# Side-chain swaps in a minibinder against a Tetrasphaera japonica protein

The starting design is a 65-residue minibinder with one short strand and three helices. Its target comes from a putative signal transduction protein with CBS domains in Tetrasphaera japonica.

Target sequence: MMISLLLDGRPVHGAGGLPAPTVLADLRRHPETIRVLLEAALAPRARFRSVRELVARGPTRFDIKRHAILPVVNLARWAALDVGSTALGTVDRLHAAAGSAMLPESRAGTLIEAFSVLQRLRLRYQLMQHADGQRPSDEVTMEQMSAIDRSVIAQAVREITAAQRRMANVSAYVATEEWALPEPT

Starting design: DFDFEFPNETQLFELTFYVALFQAGDISADRFKELLREHLEEDALDVSPETIEEFLEEVDEVINE

A model of the two together, with the target as the first chain:
């Protein structure tokens, strides 16, 4: 991990968010930096000797923040960067980018809904953990989730990965130079 | 041996989540295989169709035990 400036943005006025407008404009002119940020999540791998190993090793816990919520936050950051927005909140970023090539309006709406549902589920399961005498966390097991909640999460994850695929395809097709070269005004 | 690489963690997680849904009894064996095939074909990096079929054949074996 050599580039953390954009994803770890320093607050200009307190809460974390995108860099100042001057830094944002400079980043859009550096396609190699944008490409590195698109690759910031390591290309993760699933390695196993057999399907029996995969099924036996199947996840007993899911980190709803790491595996679902943060991906939406990161998608929003990338989409806002693409349109030159300095919006700070995830929902505001998705609104600002809605209708762009990376983020069609319907997909922005779907991601906003997924984000809201995932945050409500995260809170609900933390409250259940607290009520059970456990330390609240973002980790949830399959036994703790209802079948309905598992279905809702599955649909949200599919929508998130469809958005990720769209944004990667648009970035790869446009080429890094074109994506990063808004004419200064 | 199987080695599936994905562009990001959420797409890797999606694979493992389908396994968990099947283990919980939420989806049928046929639906599980359909979701796995679709996901690997759409999202896995540098995977051959032959590798996907080998994987799905082994899934059939495990399911039918």
């Amino acid at each position: 991990m050599m580039i953390s400036l954009l994803l770890d943005g320093r607050p200009v006025h307190g809460a974390g968010g995108l860099p100042a407008p001057t830094v944002l404009a400079d980043l859009r002119r550096h396609p190699e930096t944008i490409r590195v940020l698109l690759e910031a999540a390591l290309a993760p791998r699933a390695r196993f000797r057999s399907v029996r190993e995969l099924v036996a090793r199947g996840p007993t816990r899911f980190d709803i923040k790491r595996h679902a919520i943060l991906p939406v936050v990161n998608l929003a950051r990338w989409a806002a960067l693409d349109v030159g927005s300095t919006a700070l909140g995830t929902v505001d970023r998705l609104h600002a980018a809605a209708g762009s090539a990376m983020l069609p309006e319907s997909r922005a709406g779907t991601l906003i809904e997924a984000f809201s549902v995932l945050q409500r589920l995260r809170l609900r399961y933390q409250l259940m953990q607290h009520a059970d005498g456990q330390r609240p966390s973002d980790e949830v097991t399959m036994e703790q989730m209802s079948a309905i909640d598992r279905s809702v999460i599955a649909q949200a994850v599919r929508e998130i990965t469809a958005a990720q695929r769209r944004m990667a395809n648009v970035s790869a097709y446009v080429a890094t130079e074109e994506w990063a070269l808004p004419e200064p005004t | 041996d199987f080695d599936f690489e994905f562009p990001n963690e959420t797409q890797l997680f999606e694979l493992t989540f389908y396994v968990a849904l099947f283990q919980a009894g939420d989806i049928s064996a046929d639906r599980f295989k359909e979701l796995l095939r679709e996901h690997l074909e759409e999202d896995a990096l540098d995977v051959s169709p032959e590798t996907i079929e080998e994987f799905l054949e082994e899934v059939d074996e495990v399911i039918n035990e």

The binder's strand pairs with the target's strand around A46 and F48. Helix 1 lies across target F62, M142 and V157, helix 2 reaches target R165, and helix 3 rests against target V51. All structures and outcomes here come from computation, and no affinity has been measured. Every swap is in the binder and is made on the best design so far.

## 1. What do F13L and D26L do?

Predicted affinity falls sharply, and the starting design stays. Binder F13 packs against target F62, H67 and V157, while loop residue D26 forms a salt bridge with target R150. Leucine shrinks the first side chain and removes the second's charge. The variant has no reliable pose, so its contacts cannot be read.

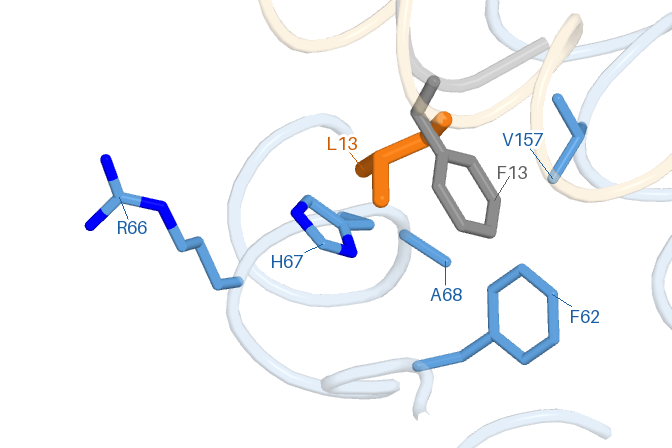
F13L near target F62, H67 and V157, with the old side chain gray, the new one orange and target residues blue. Each close-up shows one of several predicted models, with close polar atoms joined by dashes; some don't hold up in repeat predictions, and the text doesn't count them.

## 2. How do F6H and A24S fare?

They bring a predicted loss and are dropped. On the binder's strand, H6 makes its backbone hydrogen bond to target A46 instead of P44 and packs on F48. In helix 1, S24 only grazes the target, as alanine did. Binder E5, E9 and T10 lose packing, which may explain the decline.

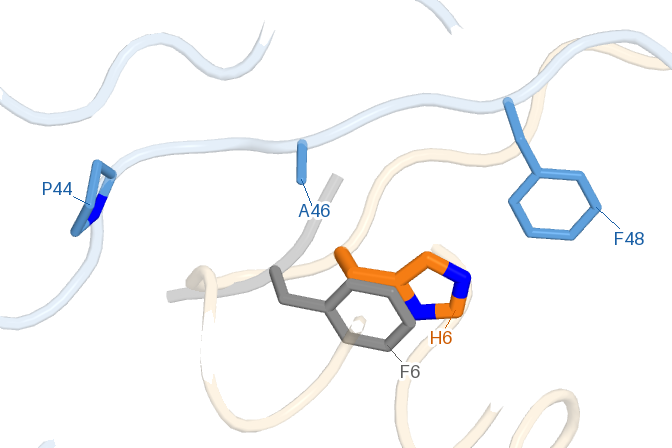
F6H with target P44, A46 and F48.

## 3. What follows from L12F and E65W?

Predicted affinity is much lower, so neither is kept. L12 in helix 1 sits against target R45 and A46, and the binder's terminal E65 pairs with target R52. Phenylalanine may crowd the first site, and tryptophan cannot form the salt bridge, but no dependable pose emerges to check either idea.

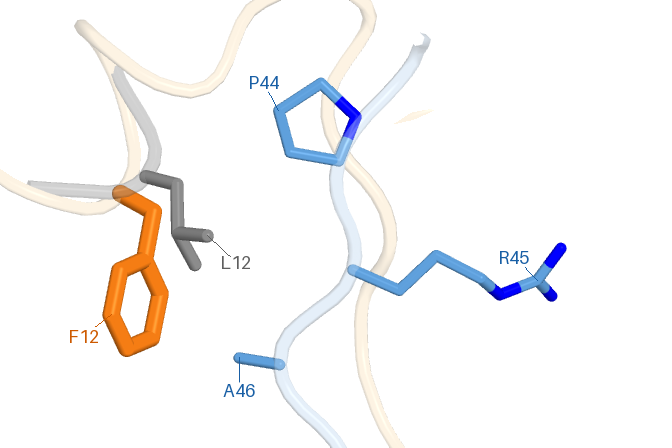
L12F beside target P44, R45 and A46.

## 4. What about F13L with L35V?

Predicted affinity falls, and the starting design stands. Binder L13 still meets target F62 and H67 but no longer reaches V157, suggesting that leucine underfills the space. In helix 2, V35 gives up a faint contact with target R158. A new hydrogen bond from binder T10 to target Q164 does not make up the difference.

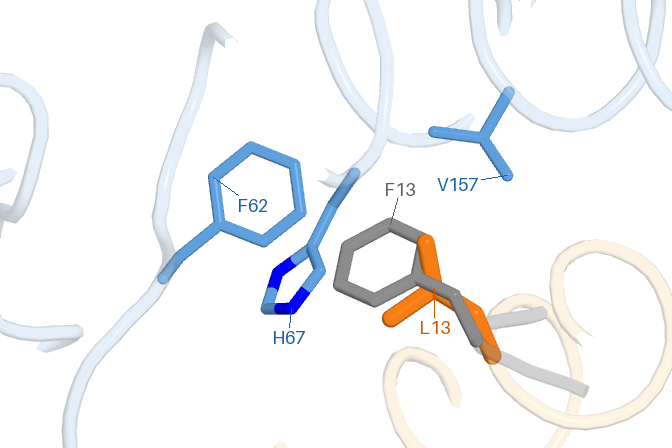
F13L among target F62, H67 and V157.

## 5. Where do D3E and F4I lead?

Predicted affinity is about the same, and the swaps are set aside. Binder E3 keeps the salt bridge to target R47, loses the one to R45 and adds packing on R49. On the strand, I4 packs on target F48 as phenylalanine did, and its backbone bond moves from A46 to F48. The ring seems dispensable here.

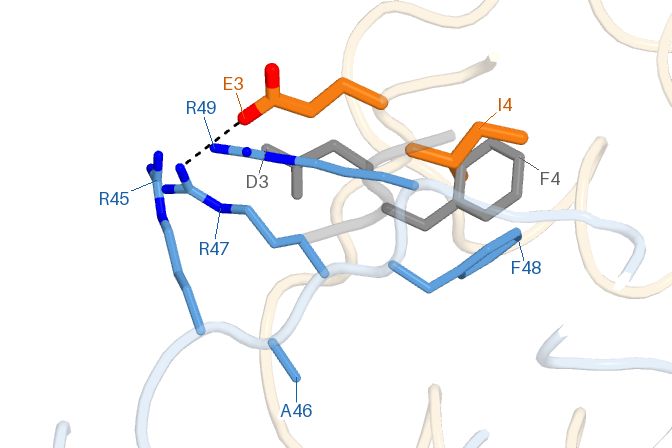
D3E and F4I along target residues R45 to R49.

## 6. What comes of A20G and A24F?

Predicted affinity rises, and this becomes the best design so far. Both swaps lie in helix 1. Binder A24 hardly reached target R150, whereas F24 packs against M142, E143 and R150. A broad ring suits methionine and the hydrocarbon stretches of charged side chains, a plausible source of the gain. G20 only brushes target P59 and M142, where alanine packed, and its own effect is not isolated.

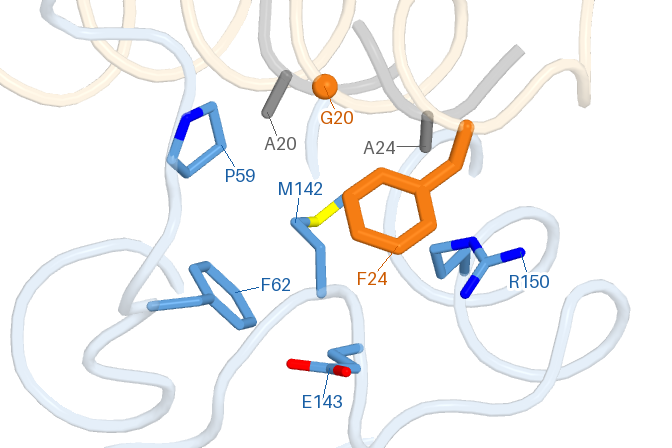
A20G and A24F with target P59, M142, E143 and R150.

## 7. How does the design respond to L12A and F24A?

The predicted loss is large, so L12 and F24 stay. Binder L12, by now against target A46, R47 and F48, touches only P44 as alanine. A24 keeps target R150 but loses M142 and E143. Binder F2 and F4 also lose backbone bonds, so the smaller side chains may loosen the strand pairing as well as the packing.

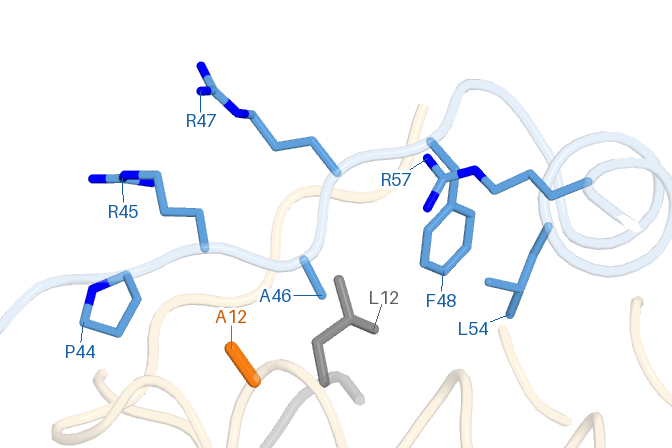
L12A near target P44, A46, R47 and F48.

## 8. What happens with Q23N and R31H?

The pair is predicted to diminish binding and is discarded. In helix 1, Q23 skims target V55 and G58, and the shorter asparagine skims only V55. In helix 2, histidine removes a positive charge near target R158, which might be expected to help. Binder E42 stops packing on target R165, but the contacts offer no clear explanation.

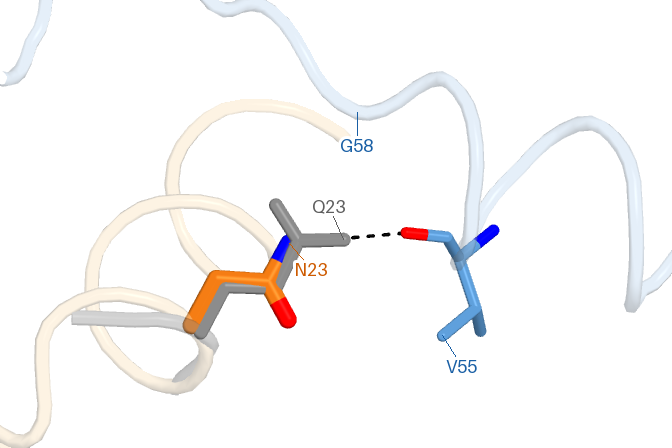
Q23N beside target V55 and G58.

## 9. What is the effect of E5V and E9F?

Predicted affinity drops steeply, and both glutamates remain. Binder E5 on the strand forms a salt bridge with target R45, and E9 in helix 1 forms one with target R66. Hydrophobic replacements cannot balance those arginines, a likely cost, although the variant's placement is too uncertain to confirm it.

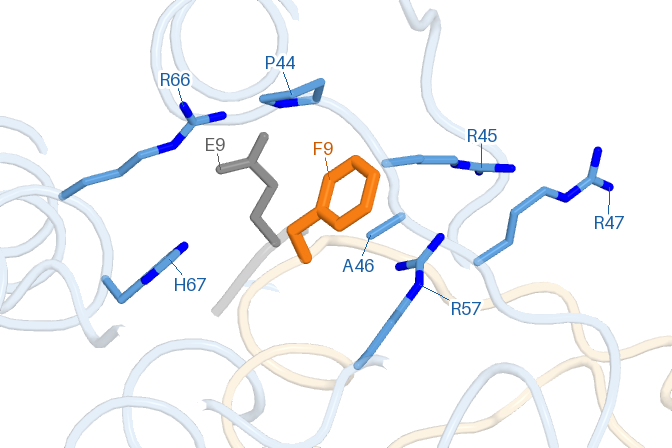
E9F near target P44, R45 and R66.

## 10. How do F4I and F13M compare?

Predicted affinity is lower, and the round 6 design holds. Binder I4 preserves the backbone bond and packing with target F48. M13, like leucine earlier, keeps target F62 and H67 but misses V157. Since F4I was tolerated in round 5, the missing ring at position 13 is the likelier cause.

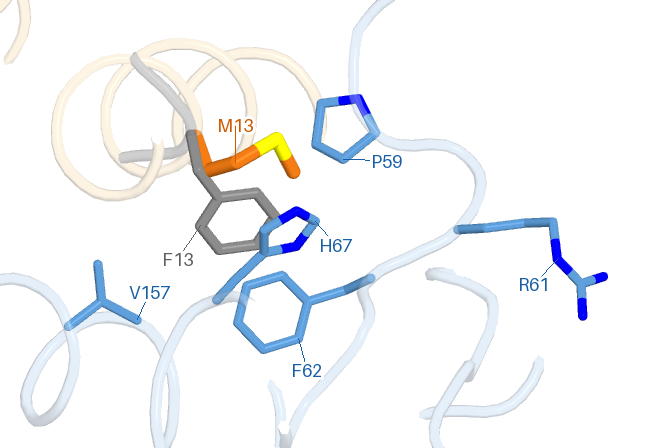
F13M among target F62, H67 and V157.

## 11. What do F4M and D43Y bring?

They give a predicted gain and are both carried forward. Binder M4 makes the same contacts with target F48 as phenylalanine. In helix 2, Y43 trades a salt bridge with target R165 for packing on T161 and R165 and a hydrogen bond to the backbone of A162. Tyrosine offers both a flat surface and a hydroxyl, so it probably contributes more, though the swaps are not tested apart.

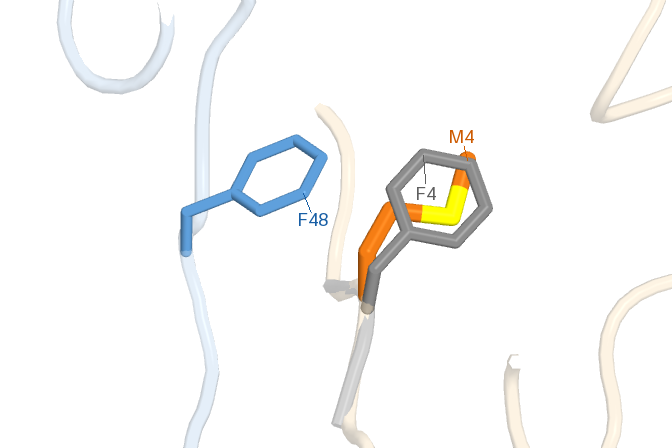
F4M against target F48.

## 12. What results from D3P and N8M?

Predicted affinity falls a long way, and neither is adopted. These binder loop residues flank the strand: D3 pairs with target R47, and N8 touches target A43 and hydrogen-bonds to Q164. The replacements lack those polar groups, and proline may also strain the backbone. With no trustworthy pose, these remain inferences.

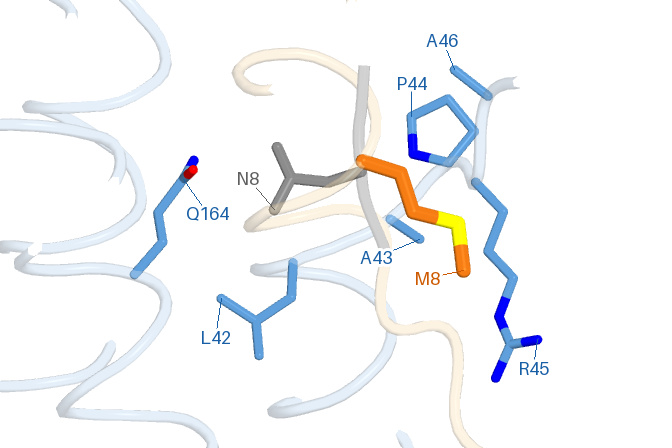
N8M near target A43, P44 and Q164.

## 13. Where do D1S and M4I leave the design?

Predicted affinity is essentially unchanged, and the round 11 design stays. Binder position 1 hardly meets target R49 as either aspartate or serine. I4 repeats methionine's backbone bond and packing with target F48, further evidence that several hydrophobic shapes fit there.

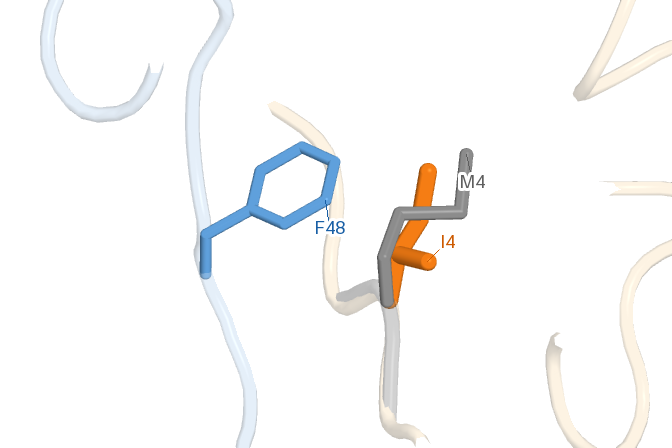
M4I against target F48.

## 14. How do D26E and E65D turn out?

They are predicted to diminish binding greatly and are dropped. Binder E26 retains the salt bridge with target R150 and adds packing on A147 and R150. The shorter D65 loses its bridge to target R52 and makes no lasting contact. Both swaps preserve charge, so reach may matter, though one lost bridge may not explain so large a fall.

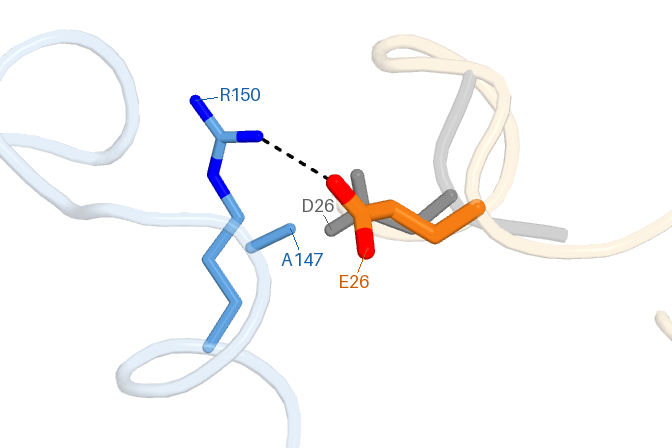
D26E with target A147 and R150.

## 15. What do F13K and L21V change?

Predicted affinity is far lower, so both helix 1 residues stay as they were. Lysine would put a positive charge where binder F13 meets target F62, H67 and V157, close to R66. Valine may be too short to match binder L21's packing on target R150. The prediction settles on no convincing pose.

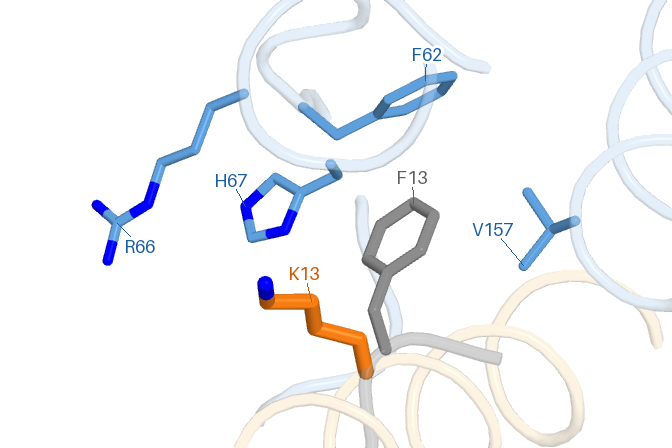
F13K near target F62, R66, H67 and V157.

## 16. What happens with F2P and V19A?

A large predicted loss follows, and both are rejected. Binder F2 packs on target V51 and shares a backbone hydrogen bond with R49, while V19 in helix 1 covers target L54, V55 and G58. Proline has no backbone NH to donate, and alanine covers less surface. Either could matter, but the pose is too uncertain to tell.

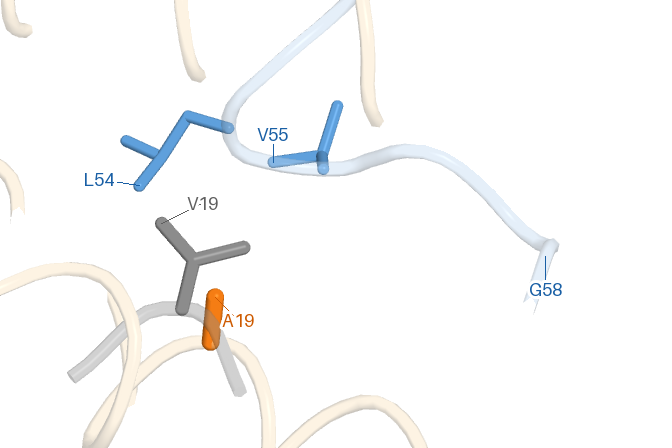
V19A beside target L54, V55 and G58.

## What the target wants

The best design overall comes from round 11 and carries F4M, A20G, A24F and D43Y. Its predicted affinity is far higher than the start's, and its interface is modelled with confidence.

Final design: DFDMEFPNETQLFELTFYVGLFQFGDISADRFKELLREHLEEYALDVSPETIEEFLEEVDEVINE

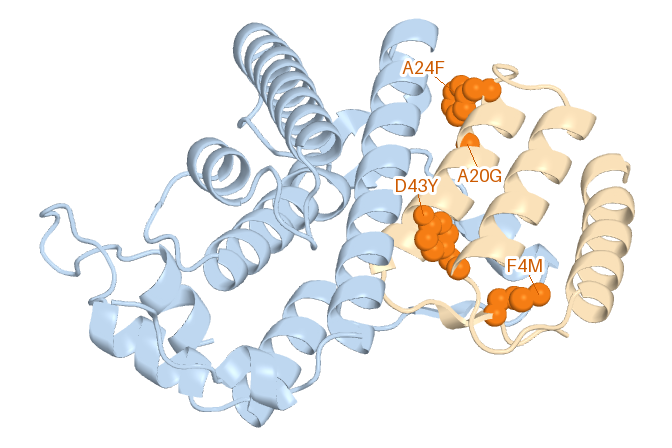
The whole final complex, with the target pale blue, the binder pale orange and side chains that differ from the start as orange spheres.

The predictions favor a hydrophobic face on binder helix 1: leucine at 12, phenylalanine at 13 spanning target F62, H67 and V157, and another ring at 24 against target M142, E143 and R150. Binder F17, V19 and L21 fill out this face, though F17 is never varied. Tyrosine at binder position 43 appears to suit target T161, A162 and R165. The binder's strand should keep its backbone pairing, with phenylalanine, isoleucine or methionine at position 4.

Around that core, the predictions favor acids facing the target's arginines: binder E5 with R45, D3 with R47, E9 with R66, D26 with R150 and E65 with R52. They disfavor replacing F13, shrinking the packed side chains at 12, 19, 21 or 24, enlarging L12, putting proline just before the strand, shortening E65, and trading these acids for hydrophobic residues. Because every round pairs two swaps, the preference at any single position remains an inference.